# Designing an antibody against ribosomal protein bL25

The target is large ribosomal subunit protein bL25 (rplY) from Marinomonas sp.

Target sequence: MSLSINAVARTQEGKGASRRLRNEGLVPAVIYGGETAPVSISFKDNELLKAVGTPGFLTGLVEVTVEGKTEQVLVKALQRHPSTGAVMHMDLQRAQADKAITTRVPLSFINAAQSEGVSKQGGRLTVESKLAEVRCLPANLPEVLTVDVIKGQLDQIFHLSDVILPEGVELVSLLKGEDHDQPIARIGKSKR

Starting antibody Fv, numbered sequentially along each chain: VH: QVQLVQSGAEVKKPGASVKLSCKASGYTFTDYYINWVRQAPGKGLEWIARINPNSGGTYYNEKFKGRATLTADKSTSTAYMQLSSLRSEDTAVYFCARDTYYYDSSGYDEYFDYWGQGTTVTVSS VL: DIVMTQSPSSLSASVGDRVTITCKASQDITDYVAWYQQKPGKAPKALIYAASSLQSGVPDRFTGSGSGTDFTLTISSLQPEDFADYFCQQSYSTPYTFGGGTKVEIK

Structure prediction before any mutation:
Amino acid sequence: MSLSINAVARTQEGKGASRRLRNEGLVPAVIYGGETAPVSISFKDNELLKAVGTPGFLTGLVEVTVEGKTEQVLVKALQRHPSTGAVMHMDLQRAQADKAITTRVPLSFINAAQSEGVSKQGGRLTVESKLAEVRCLPANLPEVLTVDVIKGQLDQIFHLSDVILPEGVELVSLLKGEDHDQPIARIGKSKR
Amino acid sequence: QVQLVQSGAEVKKPGASVKLSCKASGYTFTDYYINWVRQAPGKGLEWIARINPNSGGTYYNEKFKGRATLTADKSTSTAYMQLSSLRSEDTAVYFCARDTYYYDSSGYDEYFDYWGQGTTVTVSS
Amino acid sequence: DIVMTQSPSSLSASVGDRVTITCKASQDITDYVAWYQQKPGKAPKALIYAASSLQSGVPDRFTGSGSGTDFTLTISSLQPEDFADYFCQQSYSTPYTFGGGTKVEIK
Repeated sequence: MSLSINAVARTQEGKGASRRLRNEGLVPAVIYGGETAPVSISFKDNELLKAVGTPGFLTGLVEVTVEGKTEQVLVKALQRHPSTGAVMHMDLQRAQADKAITTRVPLSFINAAQSEGVSKQGGRLTVESKLAEVRCLPANLPEVLTVDVIKGQLDQIFHLSDVILPEGVELVSLLKGEDHDQPIARIGKSKR
Repeated sequence: QVQLVQSGAEVKKPGASVKLSCKASGYTFTDYYINWVRQAPGKGLEWIARINPNSGGTYYNEKFKGRATLTADKSTSTAYMQLSSLRSEDTAVYFCARDTYYYDSSGYDEYFDYWGQGTTVTVSS
Repeated sequence: DIVMTQSPSSLSASVGDRVTITCKASQDITDYVAWYQQKPGKAPKALIYAASSLQSGVPDRFTGSGSGTDFTLTISSLQPEDFADYFCQQSYSTPYTFGGGTKVEIK
């Protein structure tokens, strides 16, 4: 299920124009990417606040409707006011069905308690990376990637290559070669 | 200060091999990958391969696999590239470059922060 | 292989001019882009990494921007020492690839 939000097109850009939009209860944003020119838009502050608080909005595909036309996008950058936390600006990347996208996806480590390393050998799972950067077509974007540590032993290190990948999903670090197979978790003895 | 000092110009005949050197100083040699990049006259840059000087592990551009061989000598802080079966198309300036790759889960900062001065290799009959 | 399409291939400018060079990747590479300066007979020198981060010792008149597929290098006020070749490089996936370069010449 994709999340959706309405936006309006805008013609004025720059620091002064953006400040005026925010004073009128609007948040400036840009949709870029694909084969069409970047589009400057704005969101109603109250609608955007609600959307940002919704799980999956900042990490998944979002449908944005501008003047009756709907596009799928990913939130690529979000600027917040340093003292109030209010959203000041958003960068949105178009997700075209036939073009691969790159984004970060949460890692979920399962079955640690049942592993021999933890249950029998006095180990504890330490997670070193909570996200992994993936490349896939928009339709293949997973909400989470799983690492099954059921067979983990004491002193075992898990790497990006241990991530269970759905069809059509690649880990970006591994596109640089096997020497980029970074550790993501380990089963080690309790702190000494 | 980081320096990569490369060996001198080479003139070779087609079919020969060449071995180029790249001596590093001013940093811990084994902490950073060394990449090799070439530039043919009037042409752009072309990545050849990289080596991890600590492990000796290598990764080659498929275009050069089988002809390029990278090695490193920890005791002299020197990386080497051998290119065999030379052709006139291999005439170029060959650079070594330090890779900023660090054992970091992000991987975002990988680029070549320091380059050697280049070694001209000329292949002609 | 990821193709980096750089434009223009050359430009002429005067000292003090604002210069903009663009690089387009054949696919989304997020911000895995570096920019280099190369003077005749010399090795390349890193200017920008991670699309927008300034390399240590590089003047702040150099700025990089972009994410995804479209990237720019801007020199805000061209200096005599800035007449050189410039090129982008992607480090998203191997083989690492470079733009075709931009020659910046004095007018």

All structures and binding effects here are computed predictions, untested by experiment.

## Candidate 1

Q: What happens to binding when the antibody carries VL T30S, D31S, S93N and T94L?

A: Predicted binding improves, making this the incumbent, the design on which further replacements are made. In CDR-L1, VL Ser30 still rests against target Thr102 and adds a hydrogen bond to target Glu133, while VL position 31 makes no lasting contact. In CDR-L3, VL Asn93 keeps touching target Leu175, but VL Leu94 loses threonine's hydrogen bonds to it. Elsewhere, VH Tyr33 and Tyr59 gain hydrogen bonds to target Asp179 and Glu178, respectively. The gains may outweigh the losses, though no single replacement can be credited.

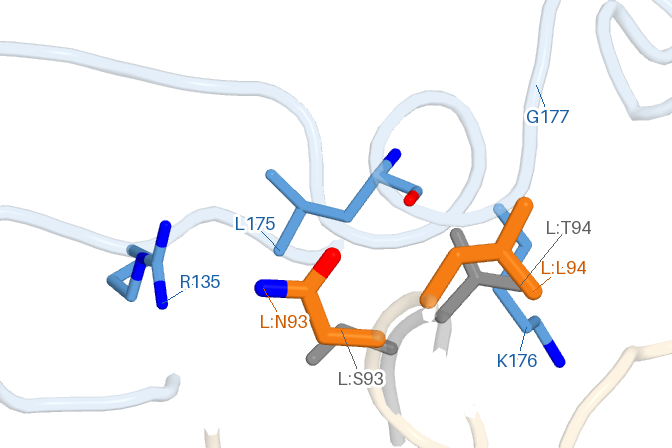
VL T94L and S93N near target Arg135, Leu175 and Lys176, with old side chains gray, new ones orange and target residues blue. Here and below, any dashes link polar atoms that lie close in one sampled model; the description keeps to bonds found in a majority of the models.

## Candidate 2

Q: Say whether combining VL Y92W, N93S and L94T raises binding.

A: It doesn't; predicted binding falls sharply, and the incumbent stays. VL Tyr92 hydrogen-bonds to target Thr102 and nestles against target Arg135, Val172 and Leu175. The altered antibody cannot be placed reliably, so its contacts are unknown. Because the other two replacements restore starting residues, suspicion falls on tryptophan, which is bulkier and lacks tyrosine's hydroxyl.

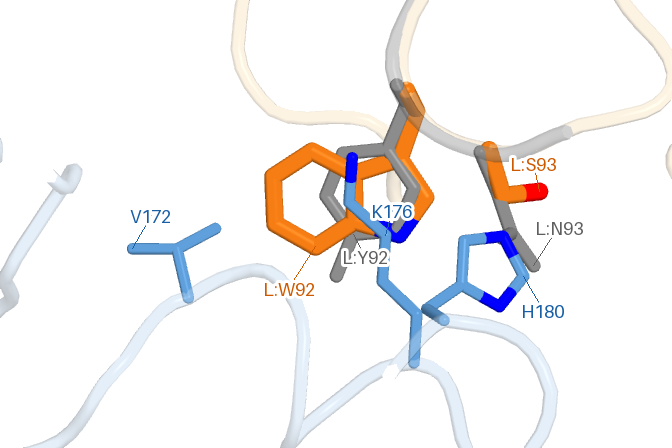
VL Y92W and N93S, with the old binder overlaid on the new pose, near target Val172, Lys176 and His180.

## Candidate 3

Q: Can you tell me whether VH Y101W with S105P improves or worsens binding?

A: Worsens it, by prediction, so neither is kept. In CDR-H3, VH Trp101 lies against target His180 as tyrosine does and adds a hydrogen bond. However, VH Pro105 only grazes the target, losing serine's backbone hydrogen bond to target Gln182. Bonds from VH Tyr33 to target Asp179 and from the VL Asp28 backbone to target Thr102 also disappear, which may contribute.

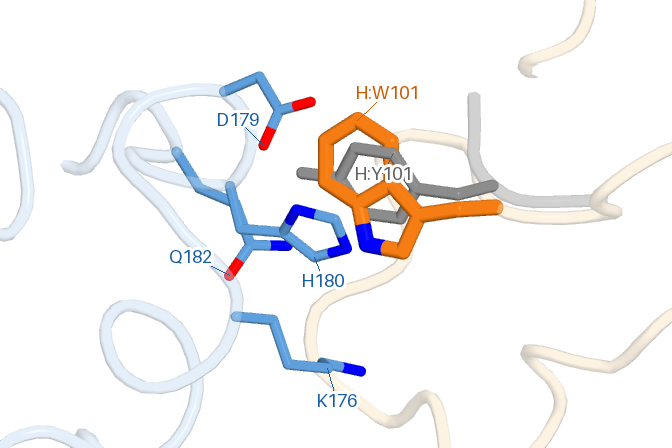
VH Y101W beside target Lys176, Asp179, His180 and Gln182.

## Candidate 4

Q: What happens to binding with VH G57K, Y101W, D104E and S105P?

A: Predicted binding deteriorates slightly, and the incumbent holds. VH Trp101 reaches beyond target His180 to Gln182 and the Asp179 backbone, and VH Pro105 preserves a backbone bond to target Gln182. VH Lys57, in CDR-H2, merely brushes target Glu178, and VH position 104 stays unengaged. VH Tyr108 gains contacts with target Arg104 and Glu133, but these apparently fail to offset losing the same VH Tyr33 and VL Asp28 bonds as in candidate 3.

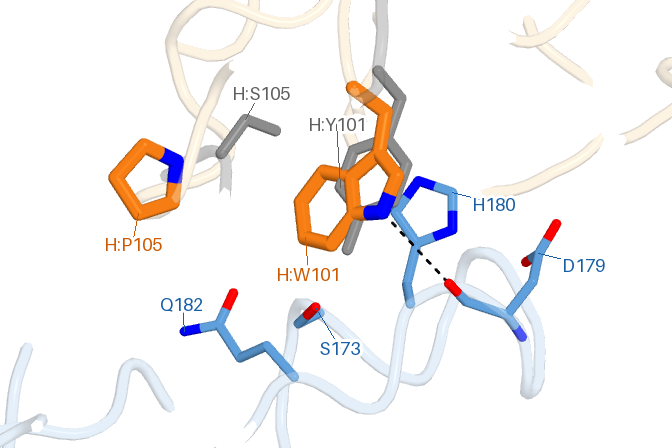
VH Y101W and S105P near target Asp179, His180 and Gln182.

## Candidate 5

Q: Say whether VH D31K with G57K raises binding.

A: It doesn't; predicted binding is flat, and both are dropped. VH position 31, in CDR-H1, has no stable target contact with either charge. VH Lys57 extends farther than glycine but only skims target Glu178, forming no salt bridge.

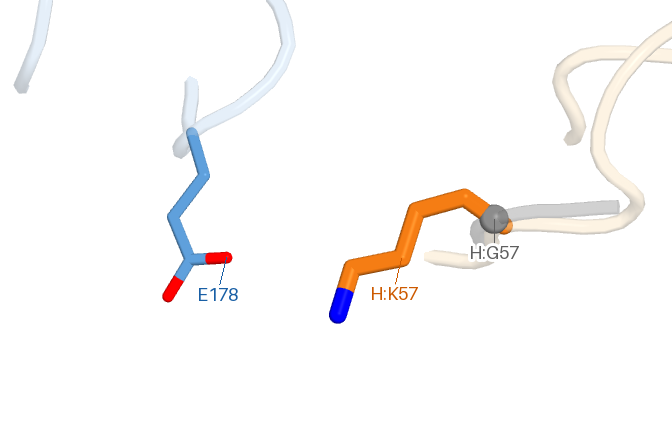
VH G57K beside target Glu178.

## Candidate 6

Q: Does VL Q55E improve or worsen binding?

A: Neither; it looks neutral in the model and is not kept. This CDR-L2 position has no steady hold on the target as glutamine or glutamate. Hydrogen bonds appear elsewhere, from VH Tyr108 to target Glu133 and from VL Leu94 to target Leu175, without evident benefit.

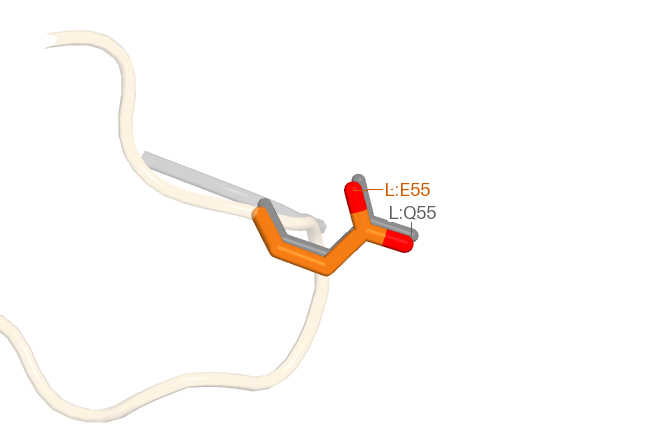
VL Q55E, with no target residue close enough to draw.

## Candidate 7

Q: What happens to binding with VH G57K and D109P plus VL N93E and L94T?

A: Predicted binding improves, and this becomes the incumbent. VL Glu93 retains asparagine's contact with target Leu175 and adds a salt bridge to target Arg135. VH Lys57 pairs with target Glu178, which glycine leaves untouched. VL Thr94 still meets target Lys176 and regains a backbone bond to target Leu175. VH position 109 stays off the target, while neighboring VH Glu110 loses its salt bridge to target Lys176.

The new charge pairs plausibly help, but lysine at VH 57 brings no gain in candidate 5, so its value may depend on context.

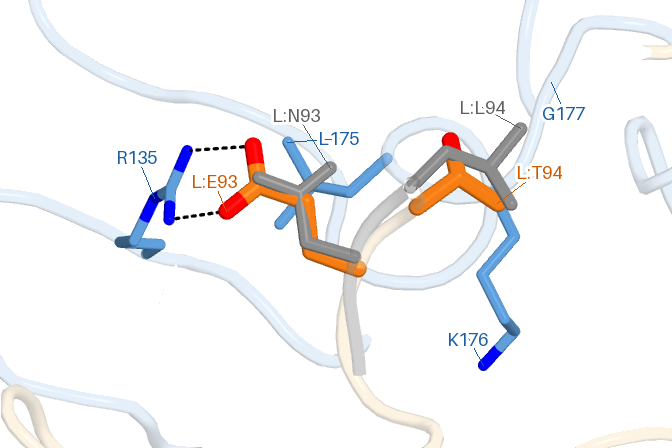
VL N93E and L94T near target Arg135, Leu175 and Lys176.

## Candidate 8

Q: Say whether VH D31R with Y102T raises binding.

A: It doesn't; computed binding stays level, and the incumbent remains. Neither position holds the target before or after, which may be why substantial changes in charge and size matter so little.

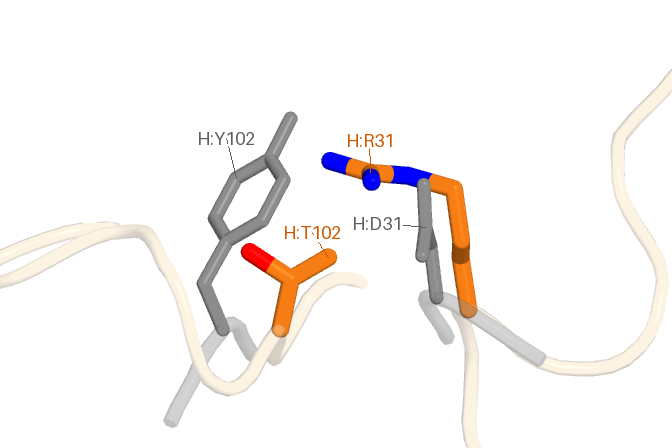
VH D31R and Y102T, with no target residue within drawing range.

## Candidate 9

Q: Can you tell me whether VH Y102W with VL E93D improves or worsens binding?

A: Worsens it, by prediction, so both are set aside. VH position 102 remains out of contact. VL Asp93 has glutamate's charge but is one carbon shorter, and it loses the salt bridge to target Arg135. Adjacent VL Thr94 loses its backbone bond to target Leu175 and its packing against target Lys176, although VH Glu110 regains its salt bridge. Shorter reach may unsettle this part of the interface.

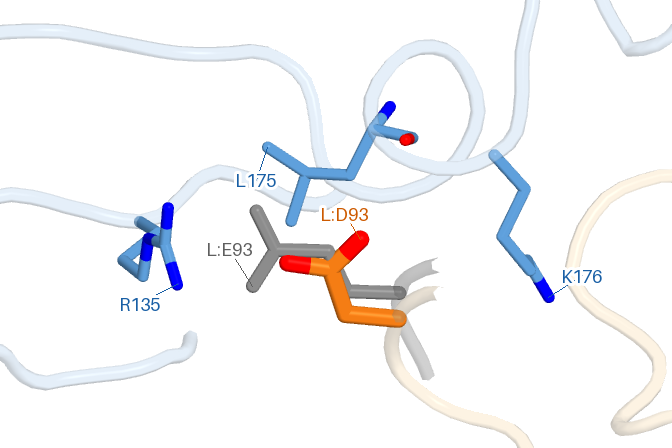
VL E93D beside target Arg135, Leu175 and Lys176.

## Candidate 10

Q: What happens to binding with VH D31K and P109D plus VL E93D?

A: Predicted binding deteriorates, and the incumbent stands. Here VL Asp93 keeps both the salt bridge to target Arg135 and the contact with target Leu175, while both VH positions remain unengaged. These contacts do not explain the decline. Farther away, VH Arg50 loses its salt bridge to target Asp179 and VH Tyr103 its hydrogen bond to target His159, though other contacts form. Both candidates with VL Asp93 fare worse, suggesting that glutamate fits better, but neither isolates that replacement.

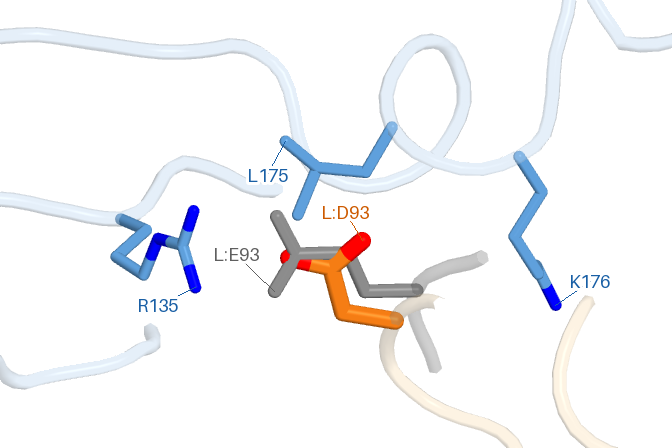
VL E93D with target Arg135, Leu175 and Lys176.

## Candidate 11

Q: Say whether combining VH S55T, Y101W, Y102T, D104E and S105P raises binding.

A: It does in the model, giving a new incumbent. VH Trp101 covers target Gln182 as well as His180. VH Thr102 and Tyr103 gain backbone hydrogen bonds to target Gln182, and VH Pro105 settles against target Gln182 and Pro183, where serine makes only glancing contact. VH position 55 stays clear of the target. Possible costs are that VH Glu104 approaches the like charge of target Glu128 and VL Ser91 loses its bond to target Lys176.

Tryptophan and proline also appear in candidates 3 and 4, and threonine in candidate 8, without a gain. The benefit therefore seems to depend on the combination, perhaps through a loop shape that presents its backbone to target Gln182.

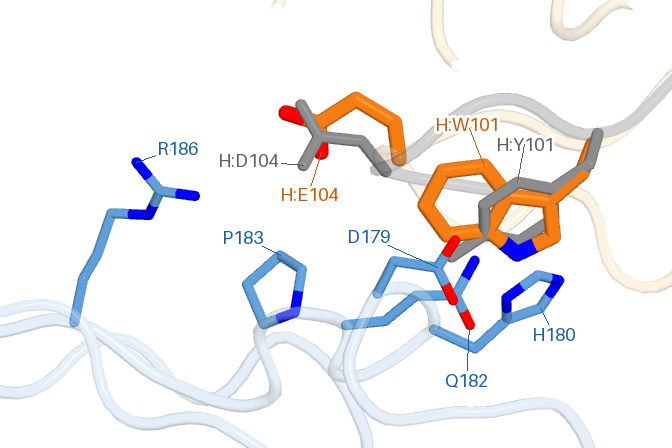
VH Y101W and D104E near target His180, Gln182, Pro183 and Arg186.

## Candidate 12

Q: Do VH D31K and T55S plus VL S31N improve or worsen binding?

A: Neither; the prediction is neutral, and the incumbent stays. None of these positions engages the target before or after. VL Ser91 recovers its bond to target Lys176, while the links from VH Lys57 to target Glu178 and the VH Tyr33 hydrogen bond to target Asp179 vanish, suggesting that they are not essential.

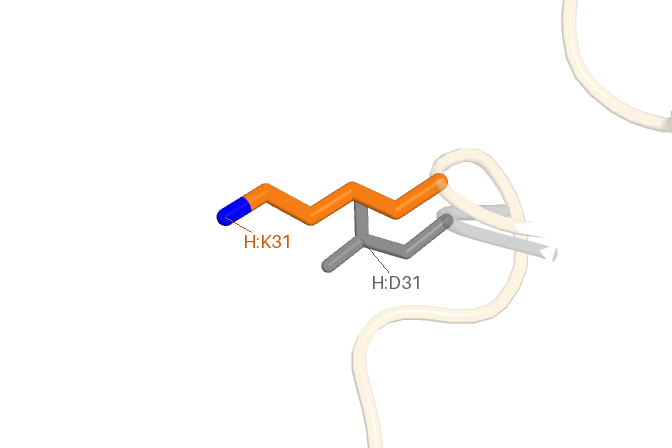
VH D31K, with no target residue near enough to show.

## Candidate 13

Q: What happens to binding when the antibody carries VH W101L?

A: Predicted binding deteriorates, so tryptophan stays. VH Leu101 loses the packing against target His180 and Gln182, and VH Tyr33 and Lys57 lose contacts too, despite gains elsewhere. This lone replacement shows that the position matters in the model, probably because a broad aromatic ring spans a surface that leucine cannot.

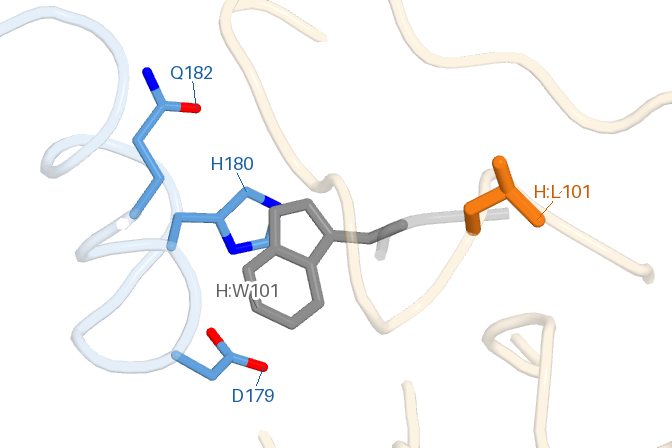
VH W101L beside target Asp179, His180 and Gln182.

## Candidate 14

Q: Say whether VH T102S raises binding.

A: It doesn't; it probably lowers predicted binding, though this is uncertain, and threonine stays. VH Ser102 preserves the backbone bond to target Gln182, but VH Tyr103 loses its bonds to target His159 and Gln182 as new bonds form around target Asp179 and His180. Threonine's branched side chain may help position this version of the loop.

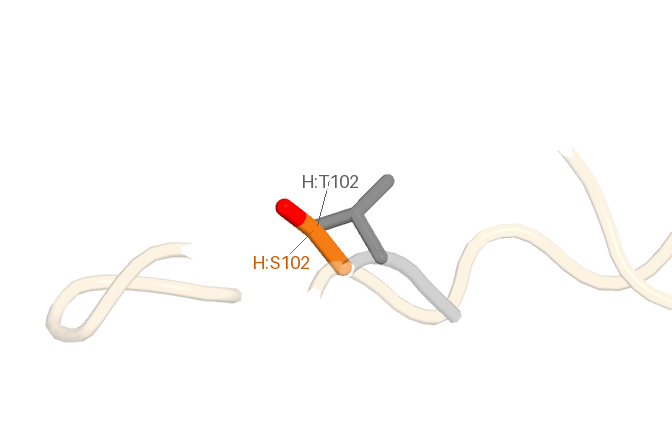
VH T102S, with no target residue close enough to draw.

## The resulting design

Candidate 11 is best overall and is predicted to bind far better than the start. It carries VH S55T, G57K, Y101W, Y102T, D104E, S105P and D109P, with VL T30S, D31S and S93E.

Final sequence: VH: QVQLVQSGAEVKKPGASVKLSCKASGYTFTDYYINWVRQAPGKGLEWIARINPNTGKTYYNEKFKGRATLTADKSTSTAYMQLSSLRSEDTAVYFCARDTWTYEPSGYPEYFDYWGQGTTVTVSS VL: DIVMTQSPSSLSASVGDRVTITCKASQDISSYVAWYQQKPGKAPKALIYAASSLQSGVPDRFTGSGSGTDFTLTISSLQPEDFADYFCQQSYETPYTFGGGTKVEIK

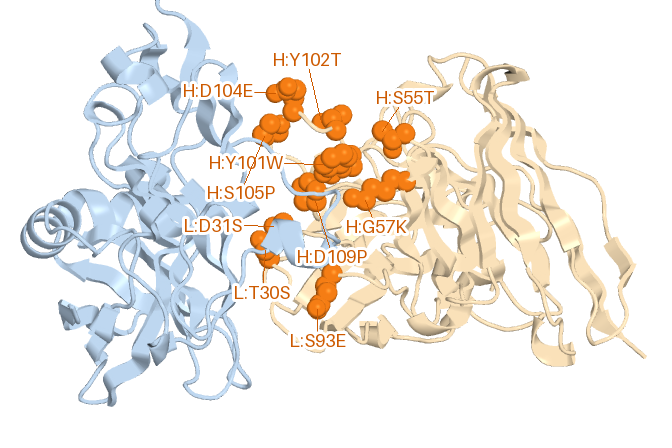
The final complex, with the target pale blue, the binder pale orange and side chains that differ from the start as orange spheres.

## What this target wants

On VL, the predictions favor Tyr92, with its ring against target Val172 and Leu175 and a hydrogen bond to target Thr102. Beside it, they favor the long, acidic VL Glu93 facing target Arg135, and VL Thr94 bonding to the backbone of target Leu175. Polar VL Asp28, Ser30 and Tyr32 hold the patch around target Thr102 and Glu133.

On VH, they favor positive Arg50 and, less decisively, Lys57 opposite target Asp179 and Glu178. Around target His180, Gln182 and Pro183, they favor a large aromatic at VH 101 together with VH Thr102, Tyr103 and Pro105.

The predictions argue against leucine at VH 101 and probably serine at VH 102. Tryptophan at VL 92 and aspartate at VL 93 also look unfavorable, although both appear only alongside other replacements. Changing charge at positions without a target partner, such as VH 31 or VL 55, is expected to offer little.